# Fitting a nanobody to the loops of a pyrroline-5-carboxylate reductase domain protein

A loop phenylalanine, met by several nanobody side chains at once, is the landmark of this site. The target is a pyrroline-5-carboxylate reductase catalytic N-terminal domain-containing protein from Hyphomicrobiales. Every structure and binding outcome here is a prediction, and nothing has been measured.

Target sequence: MNYAIIGFGAIGQALARAFARNNIQVSVAARRPLEAIAPLAKAIGPTVTASSPQDALKAQTVILAIPFSEIAGLASTTNWNRKTVIDATNAIDFPDFTPSDLGGKFSSSIVQETLSGAQVVKAFNTIPAAILAQSPEEDGGRRVAFLSGDNPDARKDVSALIDDLGFAPMDLGSLQDGAPQQCFHPLWAKNLILKG

Starting nanobody: DVQLVESGGGLVQAGGSLRLSCAASGFTFDDYVMYWGRQAPGKGREWVSGIASSGKVKAYAKSVKGRFTISRDNAKNTLYLQMNNLKPEDTALYYCARRKDYDSRKFYWGQGTQVTVSS

Computed backbone of the complex, before any changes:
């Protein structure tokens, strides 16, 4: 099992559709029971398999598509050491549409501290779920998906996945260099198309 | 200098509609999340709506959801609030706002435009 998505709300389902569209196997898990999510996974496509959280977390690459506030609850659920973790979350407080108070830290830095040993790459957080669910081909080009992370090998692996899902990967470097990718920052919610 | 100038307020009957505008200057408008707030007489300022820089993600206070629509035209550096089915409780001075930094909890506010809804 190479890929798993944790969380099966709007973003999780959008990502699962991207995997299905490209015939790439992915496990999906959520707090809801397996029986509740299995029909949704089946409706998306044959490469999308609902599983328990325990089984999904055996994947080498885990995509976090849950609310940012729930990530702390994952800390003790598996051994995160050397696992690639894609942080697709945004630290946004609702209903006020307000960035969360992180004491000056980047949200993915907190994810990295919380999931000790994980190789965190921030990706997919800048694209709204409805757009993410669609083919990234537009106007003769491919929609850009930004990525940033402190481990170069993890960035290389996530860049390859972004490319396999049909997006144009744009590696911003470290989590610090990726500051424009953070929620409410200039690249967040931008729709850029790479042509040629 | 960040400048936010609201317009389009006025007196309207209950059930009526108004469209507010906010002209923005002094910054790269399409890099910022934008907001509308309002302040009723004798009350504190309350949040009404917010919109992401691209215009694709929107949020509304419970009291206005379904009646108000936030939008933006990034080519014209302008933020809008379409207000339908107005109620006397919507009477307030309406402000547009930008965060002082991208994720700051402090805001630049405009001077506001008055909306008065009569029974």
């Amino acid at each position: 099992m190479n890929y798993a998505i944790i969380g099966f709300g709007a973003i999780g389902q959008a990502l699962a559709r991207a995997f299905a569209r490209n015939n790439i196997q992915v496990s999906v898990a959520a707090r809801r029971p397996l029986e509740a999510i299995a029909p949704l996974a089946k409706a998306i496509g044959p490469t999308v398999t609902a599983s328990s959280p325990q089984d999904a977390l055996k994947a080498q690459t885990v995509i976090l598509a849950i609310p940012f506030s729930e990530i702390a609850g994952l800390a003790s659920t598996t051994n995160w050491n050397r696992k690639t973790v894609i942080d697709a979350t945004n630290a946004i407080d609702f209903p006020d549409f307000t960035p969360s108070d992180l004491g000056g830290k980047f949200s993915s830095s907190i994810v990295q501290e919380t999931l000790s040993g994980a190789q965190v790459v921030k990706a997919f957080n800048t694209i709204p779920a409805a757009i993410l669910a669609q083919s990234p081909e537009e106007d003769g080009g491919r929609r850009v998906a930004f990525l940033s992370g402190d481990n170069p090998d993890a960035r290389k692996d996530v860049s390859a996945l972004i490319d396999d899902l049909g997006f144009a990967p744009m590696d911003l470097g470290s989590l610090q260099d990726g500051a424009p990718q953070q929620c409410f920052h200039p690249l967040w919610a931008k729709n850029l198309i790479l042509k040629g | 200098d960040v400048q936010l100038v609201e317009s389009g307020g006025g007196l309207v009957q209950a059930g009526g509609s108004l469209r507010l505008s906010c002209a923005a200057s002094g910054f790269t408008f399409d890099d910022y999340v934008m907001y509308w707030g309002r302040q009723a007489p004798g009350k504190g300022r309350e949040w009404v709506s917010g919109i992401a820089s691209s215009g694709k993600v929107k949020a509304y206070a419970k009291s206005v959801k379904g009646r108000f629509t936030i939008s933006r035209d990034n080519a014209k550096n302008t933020l809008y609030l379409q207000m339908n089915n107005l109620k006397p409780e919507d009477t307030a001075l309406y402000y547009c706002a930008r965060r002082k930094d991208y994720d700051s909890r402090k805001f630049y506010w405009g001077q506001g435009t008055q909306v008065t809804v009569s029974s």

Numbering is sequential along each chain and follows no antibody scheme. That phenylalanine, F97, lies in the target's D93 to P99 loop, where the binder's V33, V57 and A59 surround it. A second target loop, C183 to N191, meets all three CDRs. Each trial modifies the best design so far, called the current lead.

## CDR3 and the F97 loop

The first trial is R99L in CDR3, where the arginine hydrogen bonds to target T98 and rests against T98 and P99. Predicted binding is essentially unchanged, so the starting design stays. Leucine keeps the P99 contact. Binder D103 loses its hold on target P99 and H185, while binder Y35 and R105 gain contacts with T98 and D93 respectively, so gains and losses may cancel.

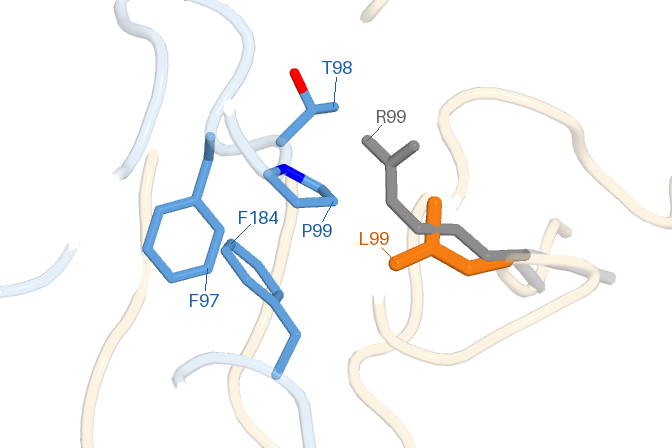
R99L, with the old side chain in gray, the new one in orange, and target F97, T98, P99 and F184 in blue. The close-ups each come from a single predicted structure, whose polar contacts are dashed; the text follows the consensus of the predictions, so the two can differ.

R105K/F107M also changes CDR3. R105 hydrogen bonds to the backbone of target P99, and F107 has no consistent partner. The modelled interface improves, making this the current lead. K105 keeps the backbone bond and adds a salt bridge to target D93 and a hydrogen bond to T98, which M107 only grazes. Binder W47 also gains a bond to the target's D96 backbone. Lysine's compact charged tip probably suits this cluster of oxygens, although neither substitution is tested alone.

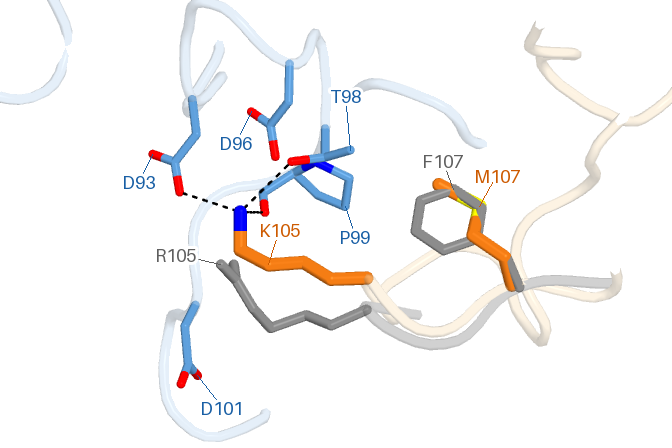
R105K/F107M beside target D93, D96, T98 and P99.

## The CDRs across both loops

V57I/D103Y alters a CDR2 valine lying against target F97 and P128, and a CDR3 aspartate that hydrogen bonds to target H185. Predicted binding is sharply reduced. The variant cannot be placed reliably, so crowding by either larger side chain, or loss of the H185 bond, is only a guess.

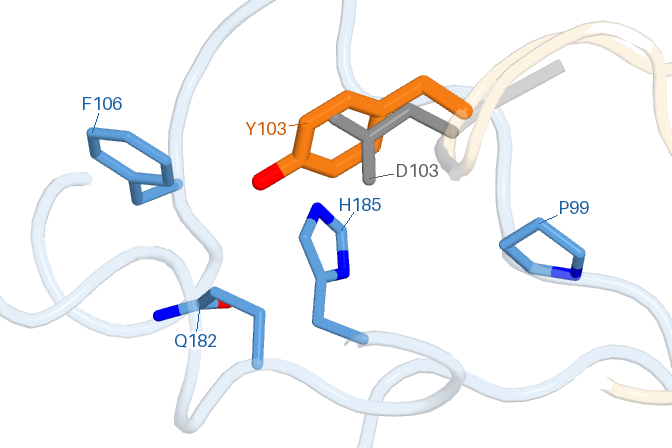
D103Y with target P99, F106, Q182 and H185.

Next comes D30Q/R99I. In CDR1, D30 bonds through its backbone to target K190, while R99 now lies against target P99 and F184. The pair scores far below the current lead. Q30 preserves the backbone bond, but I99 only brushes F184. Isoleucine's branching may fit poorly, or removing a negative charge near K190 may be costly.

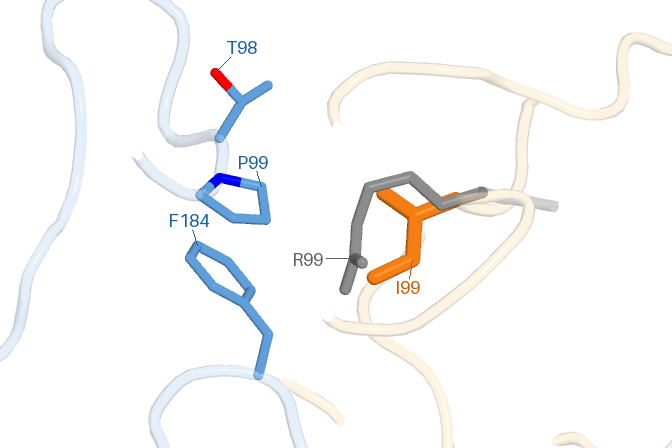
R99I near target T98, P99 and F184.

R99P/K105R replaces the same arginine beside target P99 and F184, along with the lysine that engages D93, T98 and P99. Predicted affinity is much lower, and no dependable binding geometry emerges. Losing the lysine's polar bonds while proline constrains CDR3 is a plausible cause, but there are no contacts to check it against.

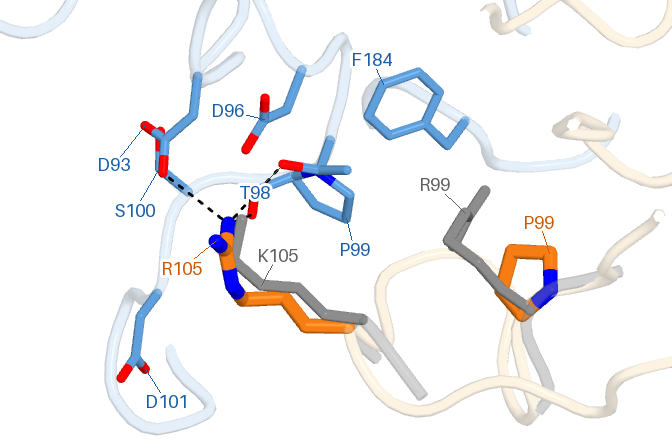
R99P/K105R among target D93, D96, T98, P99 and F184.

In D31L/R99E, the outgoing CDR1 aspartate touches target P186, and the arginine touches P99 and F184. The modelled interface deteriorates badly, leaving the binder's position uncertain. Glutamate may be unwelcome near a target loop carrying D93 and D96, though the leucine could also be responsible.

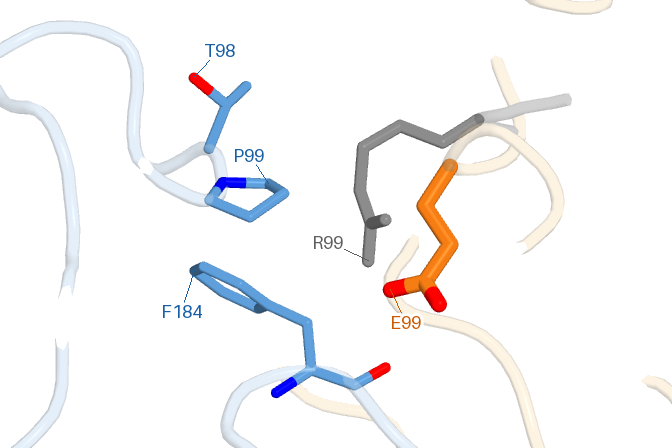
R99E overlaid on the current lead's pose, with target T98, P99 and F184.

V33L/G50R involves two neighbours of target F97: V33 in CDR1 contacts it and F184, and G50 in CDR2 just reaches it. Together the substitutions are predicted to destabilize the complex severely. No trustworthy pose results, perhaps because the extra bulk takes up space the F97 ring needs.

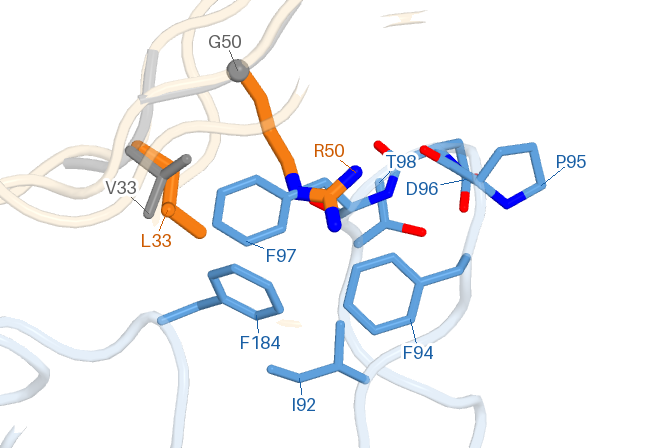
V33L/G50R overlaid on the current lead's pose, with target residues including P95, D96, F97 and F184.

Y102K/S104T changes a CDR3 tyrosine resting on target H185 and P186, and a serine that skims target P99. Predicted binding is greatly reduced. Both new residues reach the same partners, but binder D31 loses P186. A flexible lysine may be a poor replacement for a broad ring against histidine and proline, though the threonine's share is unknown.

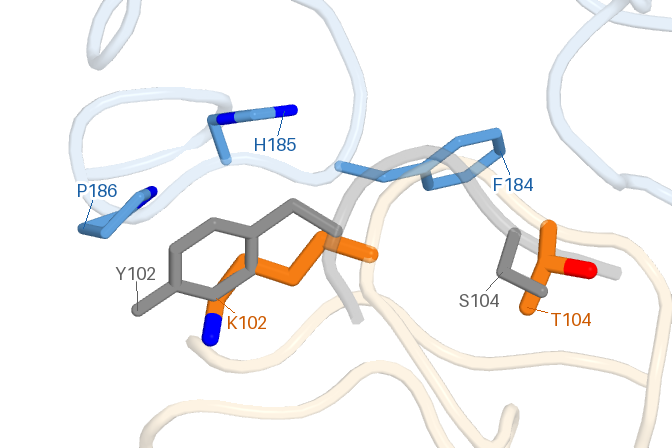
Y102K/S104T with target F184, H185 and P186.

## CDR2 between F97 and N191

G50V/S53W enlarges two CDR2 residues that make only light contact, G50 with target F97 and S53 with P186, W188 and K190. This variant scores far below the current lead. V50 now presses on F97 and W53 on W188 and A189, yet binder D30 loses its K190 bond, D31 leaves P186, and Y35 stops packing against F97. The added bulk seems to displace CDR1.

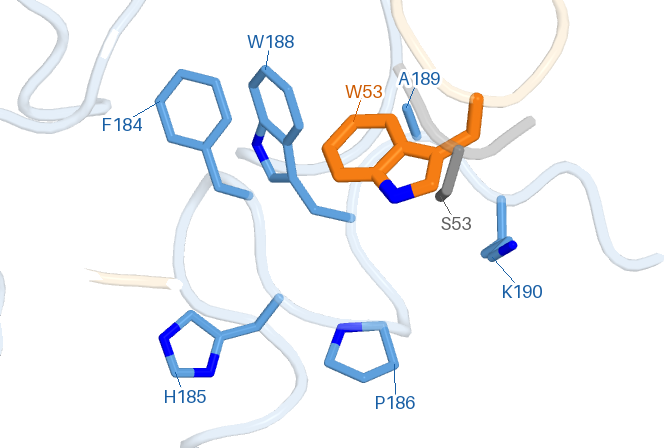
S53W beside the target loop containing F184, P186, W188, A189 and K190.

G50Y changes only the glycine at the edge of target F97. Predicted affinity is again much lower. Tyrosine reaches F97, but binder V57 loses that ring, Y35 loses target T98, and W47 loses its bond to the D96 backbone. Along with the arginine and valine variants, this suggests that glycine's value is the room it leaves.

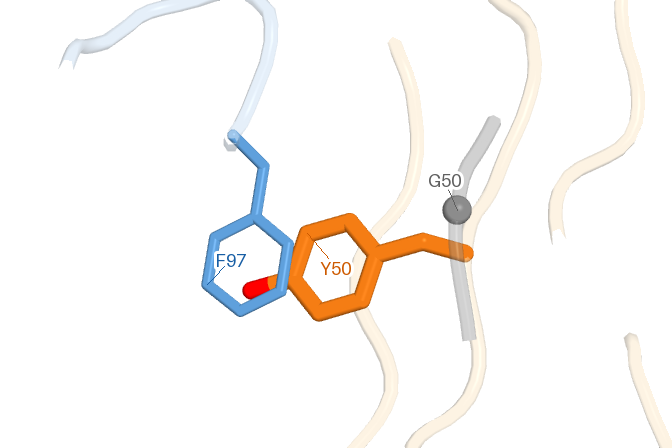
G50Y next to target F97.

S53T/K105D combines the serine that skims target P186, W188 and K190 with the CDR3 lysine bonded to D93, T98 and P99. The modelled interface deteriorates markedly. T53 gains a hydrogen bond to the target's W188 backbone, but D105 finds no lasting partner, and binder Y35 loses its packing against F97 and T98. Reversing the charge beside D93 is the likelier cause.

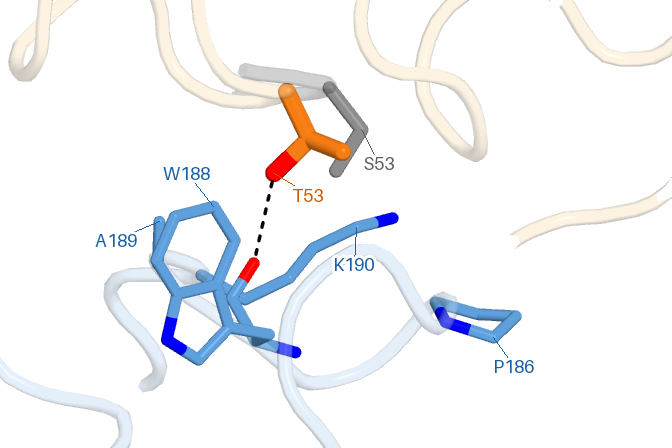
S53T with target P186, W188, A189 and K190.

K56G/R99P removes a CDR2 lysine that grazes target N191, and the arginine against P99 and F184. Predicted binding is about the same, and the current lead stays. G56 lightly touches target P128, while the new proline has no regular contact. The arginine therefore looks dispensable here, and proline alone is unlikely to explain the R99P/K105R result.

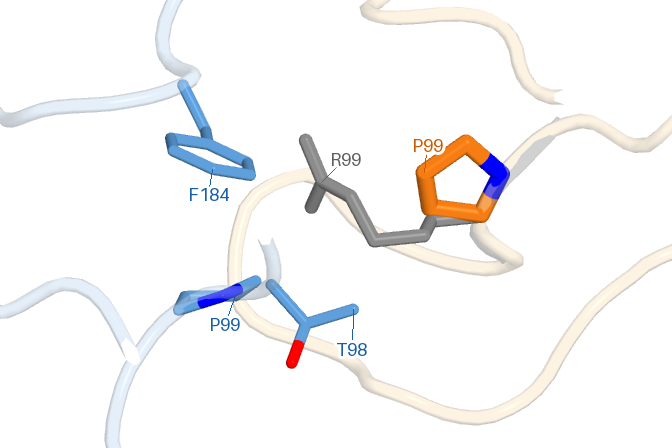
Binder R99P near target T98, P99 and F184.

K56M changes just that lysine, with its faint N191 contact. Predicted affinity is higher, and the variant becomes the current lead. Methionine settles against target P128 and N191. Its flexible, uncharged side chain probably covers the proline ring better than lysine, whose charged end prefers water, and supplies packing that glycine cannot.

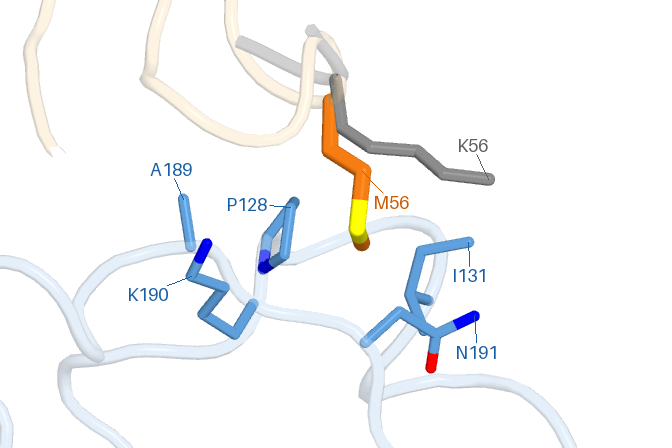
K56M among target P128, I131, A189, K190 and N191.

## CDR3 against P99 and F184

R99L/D101G replaces the arginine lying on target P99 and F184, and a CDR3 aspartate with no persistent target contact. Predicted binding is improved, so both substitutions are carried forward. L99 touches the same residues and G101 gains no partner, so the contacts do not explain the gain. Glycine may let the loop relax around the leucine. R99L alone is neutral in the starting design, but that different background cannot settle the credit.

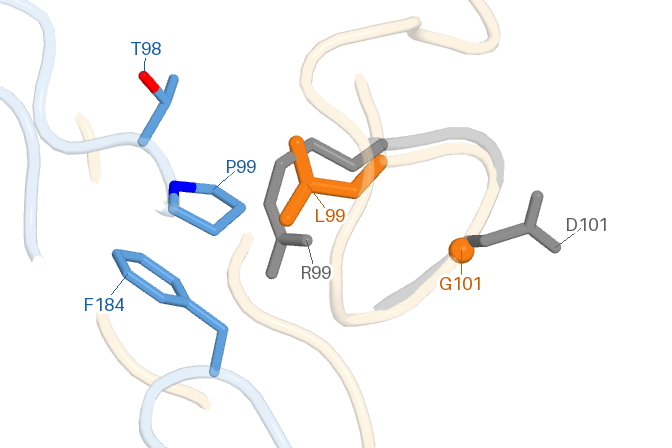
R99L/D101G with target T98, P99 and F184.

A52I/L99F enlarges a CDR2 alanine that lightly touches target F97, W188 and A189, and the leucine against P99 and F184. The pair is predicted to destabilize the complex strongly. I52 packs more fully, F99 adds target T98, and binder D31 gains a salt bridge to K190. However, binder V57 loses F97 and K105 loses its bond to the P99 backbone, suggesting that the larger residues push established contacts apart.

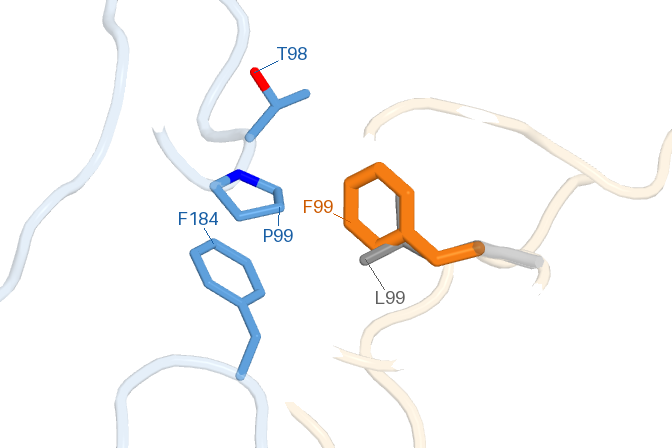
L99F against target T98, P99 and F184.

## The whole interface

The best design carries K56M/R99L/D101G/R105K/F107M. It scores far above the starting nanobody, and its interface is predicted with confidence.

Final sequence: DVQLVESGGGLVQAGGSLRLSCAASGFTFDDYVMYWGRQAPGKGREWVSGIASSGMVKAYAKSVKGRFTISRDNAKNTLYLQMNNLKPEDTALYYCARLKGYDSKKMYWGQGTQVTVSS

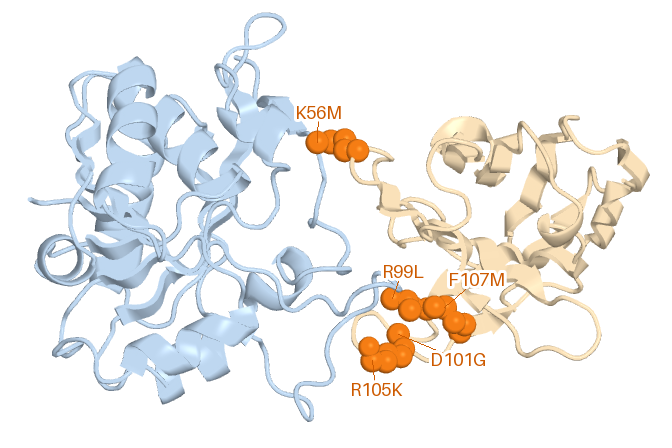
The final complex, with the target in pale blue, the binder in pale orange, and side chains that differ from the start as orange spheres.

The predictions favor a binder that cradles target F97 with small nonpolar residues at V33, V57 and A59, with G50 leaving room. Binder Y35 and W47 hydrogen bond to that loop's backbone, and a lysine at 105 ties together target D93, T98 and P99.

On the other loop, the favored design keeps an aromatic Y102 against target F184, H185 and P186, with D103 bonded to H185, S54 to the A189 backbone, and the D30 backbone to K190. Methionine at binder position 56 covers target P128, I131 and N191. Position 99 accepts several side chains, with leucine favored alongside G101.

The changes to avoid are added bulk at binder position 50 and, judging from paired substitutions, an acid at 105 or larger residues around 33, 52, 53 and 57. In these models, a new contact is seldom worth disturbing the packing around target F97.